The binder, an antibody Fv, covers a surface of a bacterial DUF6810 domain-containing protein where charged loops meet strand edges and short helices, including the one near the end of the chain.

Target sequence: MRKIITLFVFTILLSSCASEPEFIPIEKITEADKNYTIEDFKEIKFKQATQYDTRDLPGAISAYYGFIKNDQGKPNDYEIRFYESHISAVENGKKYAENISGENGCIKKQCSFFLENLKHRQKISEPSNVAGGAGNGIPIPKYQAYVIYGNFILLCPGYNENEALKSCTIIVKSLS

Starting design: VH: EVQLVESGGGLVQPGGSLRLSCAASGFTFRDYIMVWVRQAPGKGLEWVAFIRVFGNLTYYADTMKGRFTISRDNSKNTLYLQMNSLRAEDTAVYYCTRYNVIRPDDQVWGQGTLVTVSS VL: DIQMTQSPSSLSASVGDRVTITCSASSSVYYVYWYQQKPGKSPKPWIYRTSNLQSGVPSRFSGSGSGTDFTLTISSLQPEDFATYYCQHYYRRPYTFGQGTKVEIK

This is the structural model for those sequences.
């Protein structure tokens, strides 16, 4: 009995001590070897829902809203903004991406820099985040992080910035 | 610590088939684009095929289309190359490579496996 | 497809010589990558994105260029530098290699 208990405890401890490789997220601003287009995203099964008018998005040559399924088959929402170059994406697009993303992202008309279909950049907070569990959630920023990779800006969903950066990283790593 | 180990090379007759494997360790295999590159004896490097992260998106050099199939098993951390209708010009060392699209200094190459196609 | 053409295909040089290898793309690319390969060994990544040395690569190596024309330079050739060097682009599929430049002892 004592030897069996000791072996069981060691087995559990060994299993608990087995670590997965640590995930390393992409740097928020990263150069790329090529320019990308929406066709590169369609190759990784991006399902376009909307193409935005970019007149109020300085420097952008196109912008899209749509969905990519994760490895569990769940669709995640993304916004993709294309520029003619990496320099243009950084110089013209960075402040617009910062304005709409993250915990303090502005999702209201009075402070949002780009108003085209503003509701696409909002989500309703989960009911589990509301005391009592009976109320409607409030609008919060859908995109909790962005990355600038090469000539595009990707707005990524997540519970927080870390999870959203993980989502961005997975998408960028799948492009080629 | 990161390792790629190719296997499955050998001598095969023209028209035959061979399946190459590349065992990966030391990294999260499913997060990476994987590539096959070959080198005929005394010749240069030739890009053969690659497979994207999700496993079902593949691209081939024109000379291999219809004869070679790249695949991956993310649960086994293994990349495959199925080679059919082999020809003498397919004789080469076949390298497995890991491409990291976000870290261009983070390329990894295996040691290669020799395929010899002769009668 | 973008063709990568290296020049020369081979060269003979002495220890201490300055060596320059060129790589020309058939259309513009952002960057090239350079690889060193010794007989019986797999290629080693050597220079990434035109001018950045991989870890452990000696400072006598340098890379430069833009558009279609790129170079790898060895400022003072050493015995361990006798190898074949390849360039490659990642601009558009297929990601082709140059045919290689063999650097031999004179």
């Amino acid at each position: 009995m004592r030897k069996i208990i000791t072996l069981f405890v060691f087995t559990i401890l060994l299993s608990s001590c087995a670590s997965e490789p640590e995930f390393i997220p992409i740097e928020k601003i990263t150069e790329a070897d090529k320019n990308y287009t929406i066709e590169d995203f369609k190759e990784i099964k991006f399902k376009q829902a909307t193409q935005y008018d970019t007149r109020d998005l300085p420097g952008a040559i196109s912008a899209y809203y749509g969905f990519i399924k994760n490895d569990q088959g769940k669709p995640n929402d993304y916004e993709i903004r294309f520029y003619e170059s990496h320099i243009s994406a950084v110089e013209n697009g960075k402040k617009y991406a910062e304005n709409i993303s993250g915990e303090n992202g502005c999702i209201k008309k009075q402070c949002s820099f780009f108003l085209e279909n503003l509701k696409h950049r909002q989500k309703i907070s989960e009911p589990s985040n509301v005391a009592g569990g009976a109320g409607n959630g409030i609008p919060i920023p859908k995109y909790q992080a962005y990355v600038i990779y090469g000539n595009f800006i990707l707005l990524c969903p997540g519970y927080n910035e870390n999870e959203a950066l993980k989502s961005c990283t997975i998408i960028v790593k799948s492009l080629s | 610590e990161v390792q790629l180990v190719e296997s499955g090379g050998g001598l095969v007759q023209p028209g035959g088939s061979l399946r190459l494997s590349c065992a990966a360790s030391g990294f999260t295999f499913r997060d990476y684009i994987m590539v096959w590159v070959r080198q005929a004896p005394g010749k240069g490097l030739e890009w053969v095929a690659f497979i994207r992260v999700f496993g079902n998106l593949t691209y081939y050099a024109d000379t291999m289309k219809g004869r070679f199939t790249i695949s991956r098993d993310n649960s086994k951390n293994t990349l495959y190359l199925q080679m059919n209708s082999l020809r003498a010009e397919d004789t080469a060392v076949y390298y497995c490579t890991r491409y990291n699209v976000i870290r261009p200094d983070d390329q990894v190459w295996g040691q290669g496996t020799l395929v010899t196609v002769s009668s | 497809d973008i063709q990568m053409t290296q020049s020369p295909s081979s060269l003979s040089a002495s220890v201490g010589d300055r060596v320059t290898i060129t790589c020309s793309a058939s259309s513009s690319v952002y960057y090239v990558y350079w690889y060193q390969q010794k007989p019986g060994k797999s290629p080693k990544p050597w220079i990434y994105r035109t001018s950045n040395l991989q870890s452990g690569v000696p400072s006598r190596f340098s890379g430069s260029g833009s558009g279609t024309d790129f170079t790898l330079t060895i400022s003072s050739l050493q015995p361990e530098d006798f190898a074949t060097y390849y360039c490659q682009h990642y601009y558009r599929r297929p990601y082709t290699f140059g045919q290689g430049t063999k650097v031999e002892i004179k």

All structures and binding outcomes here come from computation, not measurement. Numbering is sequential along each chain. Each trial makes swaps in the baseline, the best design so far.

## Trial 1

Problem: Heavy-chain Leu57 in CDR-H2 grazes target Glu43, Ile44 and Lys45, while nearby Tyr59 has no steady contact. After Leu57Lys and Tyr59Arg, does predicted binding go down?

Solution: Yes, it goes down, and the baseline stays. Arg59 forms a salt bridge with target Glu43, but Lys57 sits near target Lys45. Repulsion may contribute, though neither swap is tested alone.

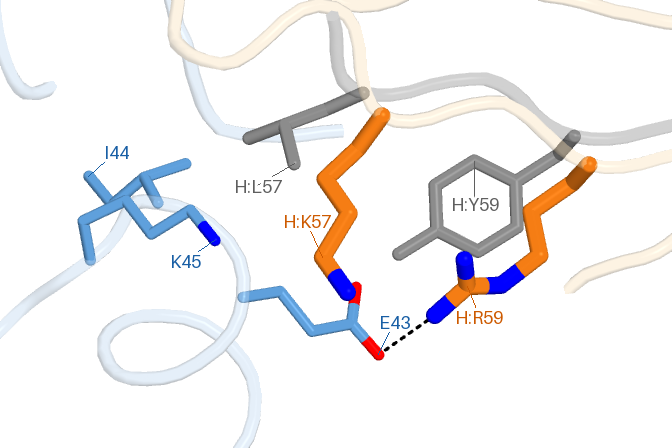
Heavy-chain Leu57Lys and Tyr59Arg beside target Glu43, Ile44 and Lys45, with old side chains gray, new ones orange and target residues blue. The close-ups each come from a single predicted structure, whose polar contacts are dashed; the text counts only contacts that most of the models share.

## Trial 2

Problem: Light-chain Tyr33 in CDR-L1 hydrogen-bonds to and packs against target Asp33, and Tyr91 in CDR-L3 rests on target Lys34. Do Tyr33Asn and Tyr91Phe raise, lower or preserve predicted binding?

Solution: They lower it and are dropped. Phe91 shifts to target Asn35, and the shorter Asn33 hardly reaches the aspartate. Losing the tyrosine's bond and ring contact is a plausible cost.

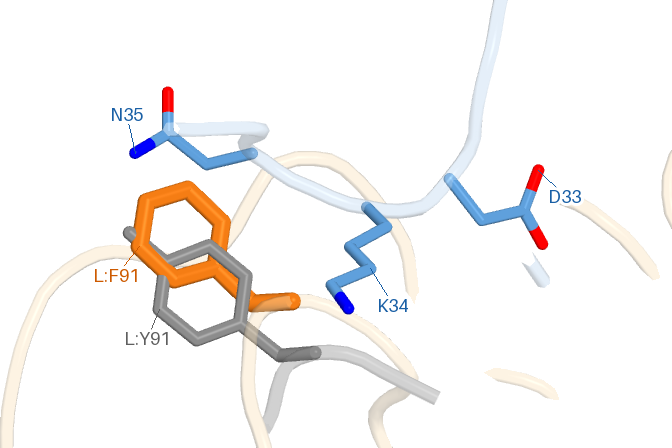
Light-chain Tyr91Phe with target Asp33, Lys34 and Asn35.

## Trial 3

Problem: Heavy-chain Ile102 in CDR-H3 packs against target Ile26, Val172 and Lys173. Light-chain Tyr31 in CDR-L1 hydrogen-bonds to target Glu31 and lies against Asp33. Are Ile102Met and Tyr31Arg predicted to let the binder engage more strongly?

Solution: No, far less strongly, so the baseline stands. The variant cannot be placed reliably, leaving no contacts to explain why. Both swaps put long, flexible side chains where stiffer ones may be needed.

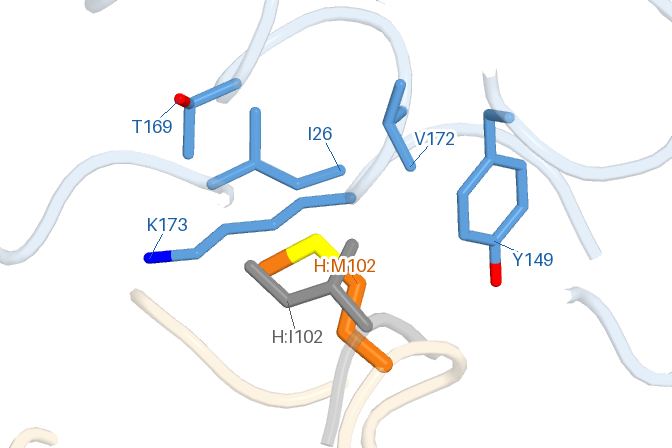
Heavy-chain Ile102Met with target Ile26, Val172 and Lys173.

## Trial 4

Problem: Heavy-chain Tyr32 in CDR-H1 only brushes target Lys173, as heavy-chain Leu57 does target Glu43 to Lys45. Is the target expected to be bound less tightly after Tyr32Phe and Leu57Arg?

Solution: No, about equally tightly, and the baseline is kept. Phe32 remains peripheral. Arg57 packs against target Glu43 and hydrogen-bonds to its backbone, perhaps offsetting its closeness to Lys45. A positive charge here is therefore not always costly.

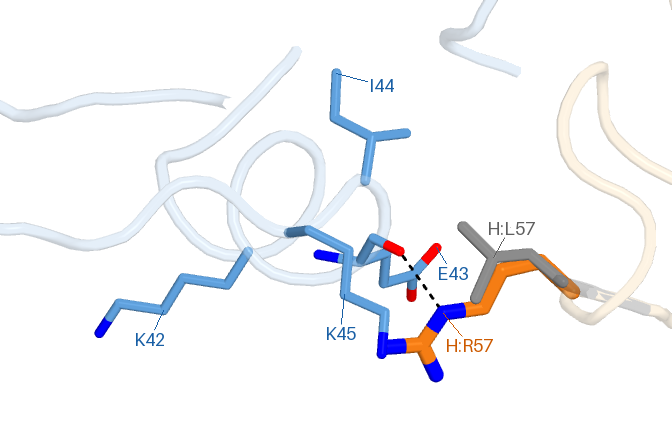
Heavy-chain Leu57Arg with target Glu43, Ile44 and Lys45.

## Trial 5

Problem: In CDR-H3, heavy-chain Tyr99 hydrogen-bonds to target Asp33, and heavy-chain Ile102 contacts target Ile26, Val172 and Lys173. Do Tyr99Trp and Ile102Thr give a predicted gain in affinity?

Solution: No, predicted affinity is about unchanged, and neither swap is kept. Trp99 loses the hydrogen bond, while Thr102, branched like isoleucine, still meets target Ile26 and Val172. That bond and the Lys173 contact seem dispensable in this pairing.

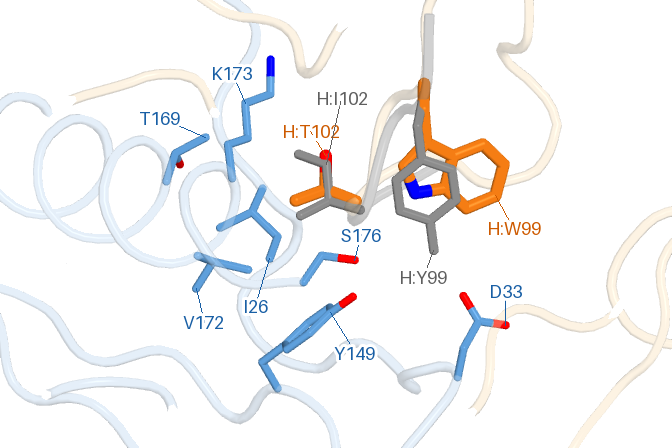
Heavy-chain Tyr99Trp and Ile102Thr with target Ile26, Asp33, Val172 and Lys173.

## Trial 6

Problem: Heavy-chain Tyr99 bonds to target Asp33, and heavy-chain Ile102 leans on target Ile26, Val172 and Lys173. Would Tyr99Phe with Ile102Val make a stronger or weaker predicted binder?

Solution: Weaker, it seems, so the baseline stays. Val102 keeps all its partners, while Phe99 lacks the hydroxyl that bonds to the aspartate. Yet Trp99 also loses that bond with no overall penalty, so the contacts do not explain the difference.

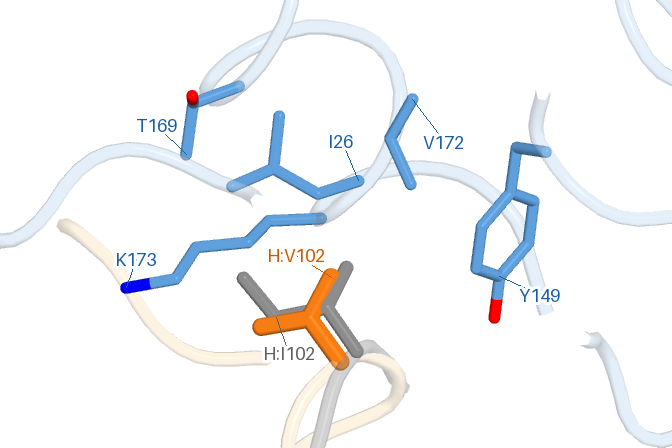
Heavy-chain Ile102Val with target Ile26, Val172 and Lys173.

## Trial 7

Problem: Light-chain Tyr33 holds target Asp33 by ring and hydroxyl, and light-chain Tyr91 packs against target Lys34. After Tyr33Trp and Tyr91Arg, does predicted binding fall?

Solution: Yes, sharply, and both are discarded. No trustworthy pose emerges, so reasons are guesses: tryptophan may crowd the aspartate, and arginine may repel the lysine.

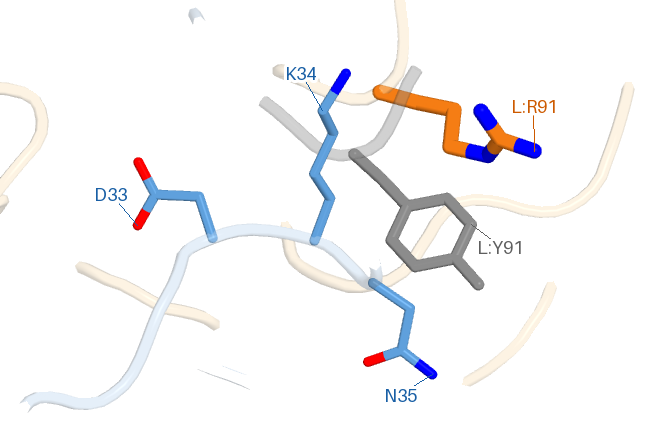
Light-chain Tyr91Arg with target Asp33, Lys34 and Asn35.

## Trial 8

Problem: Heavy-chain Asn100 in CDR-H3 skims target Lys173. Light-chain Tyr31 bonds to target Glu31 and packs against Asp33. Do Asn100Tyr and Tyr31Trp raise, lower or preserve predicted binding?

Solution: They lower it greatly, and the baseline holds. Tyr100 gains packing and a hydrogen bond with target Lys173, while Trp31 stays on target Asp33 but trades Glu31 for the Ala32 backbone. The lost bond may matter, but these contacts hardly account for so large a drop.

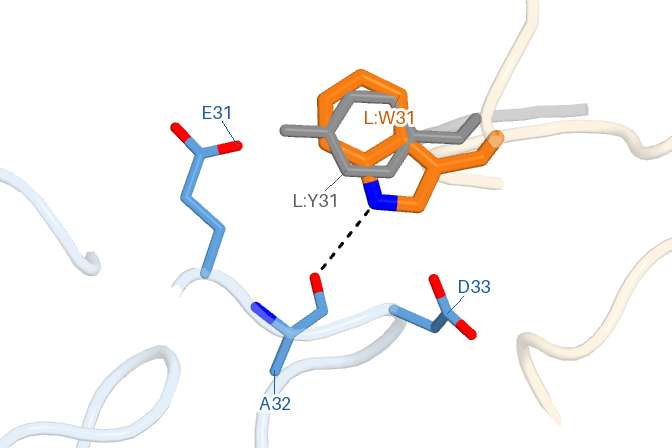
Light-chain Tyr31Trp with target Glu31, Ala32 and Asp33.

## Trial 9

Problem: Heavy-chain Tyr99 and light-chain Tyr33 both hydrogen-bond to target Asp33. Are Tyr99Phe and Tyr33Leu predicted to make the binder engage more strongly?

Solution: No, much less strongly, and neither is kept. The modelled placement is unreliable. Removing both hydroxyls plausibly leaves the carboxylate short of polar partners, which is costly for a charge within an interface.

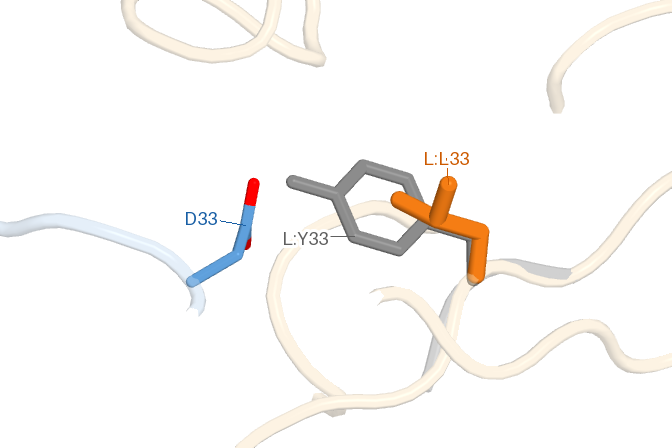
Light-chain Tyr33Leu with target Asp33, the variant overlaid on the baseline's pose.

## Trial 10

Problem: Heavy-chain Val53 in CDR-H2 packs against target Ser174, and heavy-chain Tyr99 bonds to target Asp33. Is the target expected to be bound less tightly after Val53Phe and Tyr99Arg?

Solution: No, more tightly, and this variant becomes the baseline. The larger Phe53 spans target Lys173 and Ser174, Arg99 forms a salt bridge with target Asp33, and heavy-chain Arg52 gains a bond to the target's Ser174 backbone. Broader packing and charge pairing may both help, but their shares cannot be separated.

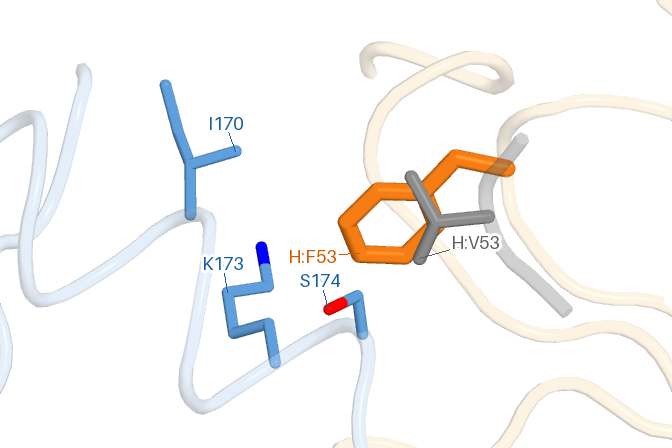
Heavy-chain Val53Phe with target Ile170, Lys173 and Ser174.

## Trial 11

Problem: Heavy-chain Tyr32 now packs against target Lys173, which heavy-chain Ile102 contacts along with target Ile26 and Val172. Do Tyr32Trp and Ile102His give a predicted gain in affinity?

Solution: No, they greatly reduce predicted affinity, and the baseline stays. There is no dependable pose to inspect. Histidine's polar ring may fit the largely nonpolar patch poorly, or tryptophan may be too bulky.

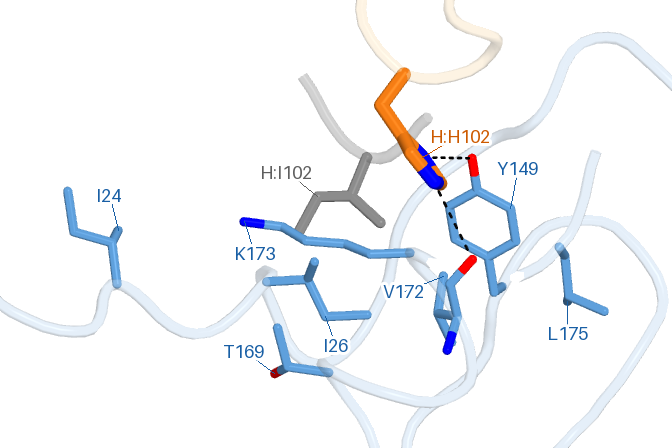
Heavy-chain Ile102His with target Ile26, Val172 and Lys173.

## Trial 12

Problem: Heavy-chain Gly55 in CDR-H2 has no steady contact. Light-chain Tyr30 in CDR-L1 lies along target Asp33 to Asn35, hydrogen-bonding to Asn35. Would Gly55Leu with Tyr30His make a stronger or weaker predicted binder?

Solution: Stronger, it seems, and both enter the baseline. Leu55 packs against target Lys45, and neighbouring heavy-chain Phe54 now reaches target Ile44 and Ile68. His30 gives up target Asn35 but bonds to the backbone of Ala32 and Asp33. Added nonpolar contact, the backbone bonds or both could be responsible.

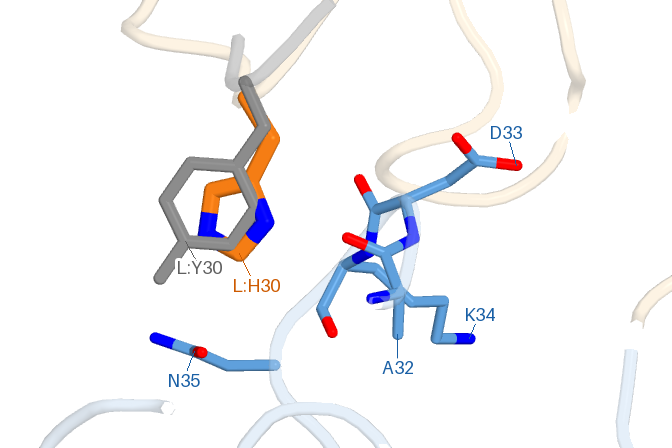
Light-chain Tyr30His with target Ala32, Asp33, Lys34 and Asn35.

## Trial 13

Problem: Heavy-chain Asp31 in CDR-H1 bonds through its backbone to target Lys173. Light-chain Arg93 in CDR-L3 forms a salt bridge with target Glu43 but sits near Lys34. After Asp31His and Arg93Ala, does predicted binding go down?

Solution: Yes, it goes down, and both are dropped. His31 keeps the backbone bond and adds packing against target Phe23. Ala93 loses steady contact, and light-chain Tyr95 loses its bond to target Ser176. The salt bridge may be worth more than relief from the nearby like charge.

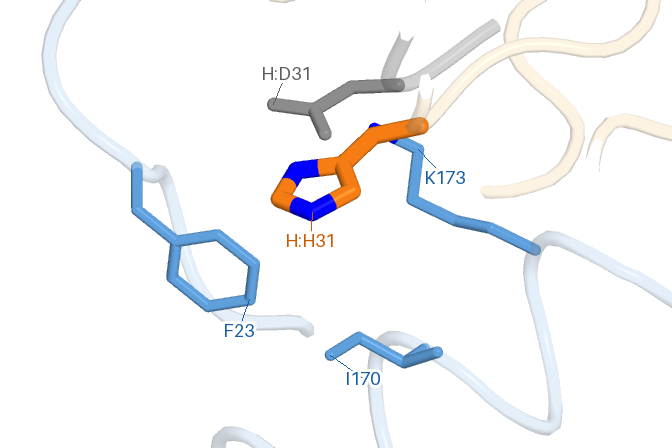
Heavy-chain Asp31His with target Phe23, Ile170 and Lys173.

## Trial 14

Problem: Light-chain Tyr33 bonds to and packs against target Asp33, and Tyr95 in CDR-L3 bonds to the target's Ser176 backbone. Do Tyr33Lys and Tyr95Trp raise, lower or preserve predicted binding?

Solution: They lower it, and the baseline stands. Despite its opposite charge, Lys33 scarcely meets the aspartate, and Trp95 packs against target Ser176 without bonding. Light-chain His30 and Tyr31 also lose contacts, suggesting a looser hold on the acidic loop.

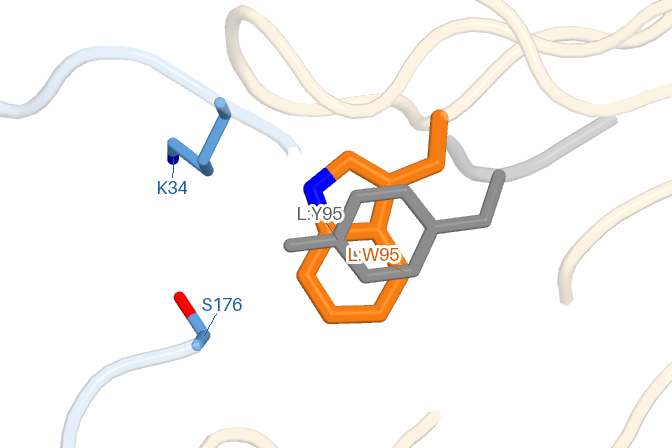
Light-chain Tyr95Trp with target Lys34 and Ser176.

## What the target wants

The best design comes from trial 12 and carries heavy-chain Val53Phe, Gly55Leu and Tyr99Arg with light-chain Tyr30His. It has a confidently modelled interface and is predicted to bind far better than the start.

Final design: VH: EVQLVESGGGLVQPGGSLRLSCAASGFTFRDYIMVWVRQAPGKGLEWVAFIRFFLNLTYYADTMKGRFTISRDNSKNTLYLQMNSLRAEDTAVYYCTRRNVIRPDDQVWGQGTLVTVSS VL: DIQMTQSPSSLSASVGDRVTITCSASSSVHYVYWYQQKPGKSPKPWIYRTSNLQSGVPSRFSGSGSGTDFTLTISSLQPEDFATYYCQHYYRRPYTFGQGTKVEIK

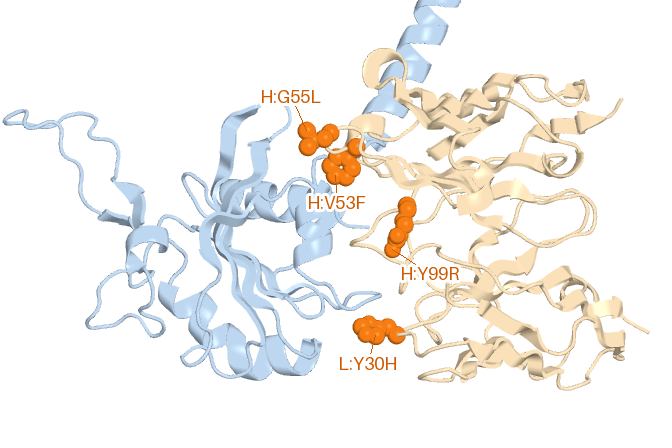
The final complex, with the target pale blue, the binder pale orange and side chains that differ from the start as orange spheres.

The predictions favor surrounding target Asp33 and its loop with positive charges and hydrogen-bond donors: heavy-chain Arg99 and light-chain Arg49, His30, Tyr31 and Tyr33. They also favor keeping heavy-chain Arg52 and light-chain Arg93 paired with target Glu43, and light-chain Tyr95 bonded to target Ser176.

Elsewhere they favor nonpolar packing: heavy-chain Phe53, Phe54 and Leu55 across target Ile44, Lys45, Ile68, Lys173 and Ser174, and a compact, branched residue such as heavy-chain Ile102 against target Ile26 and Val172.

Because swaps come in pairs, the cautions are inferences. Avoid replacing light-chain Tyr31, Tyr33 or Tyr91, or putting methionine or histidine at heavy-chain position 102, since every such variant has weaker predicted binding.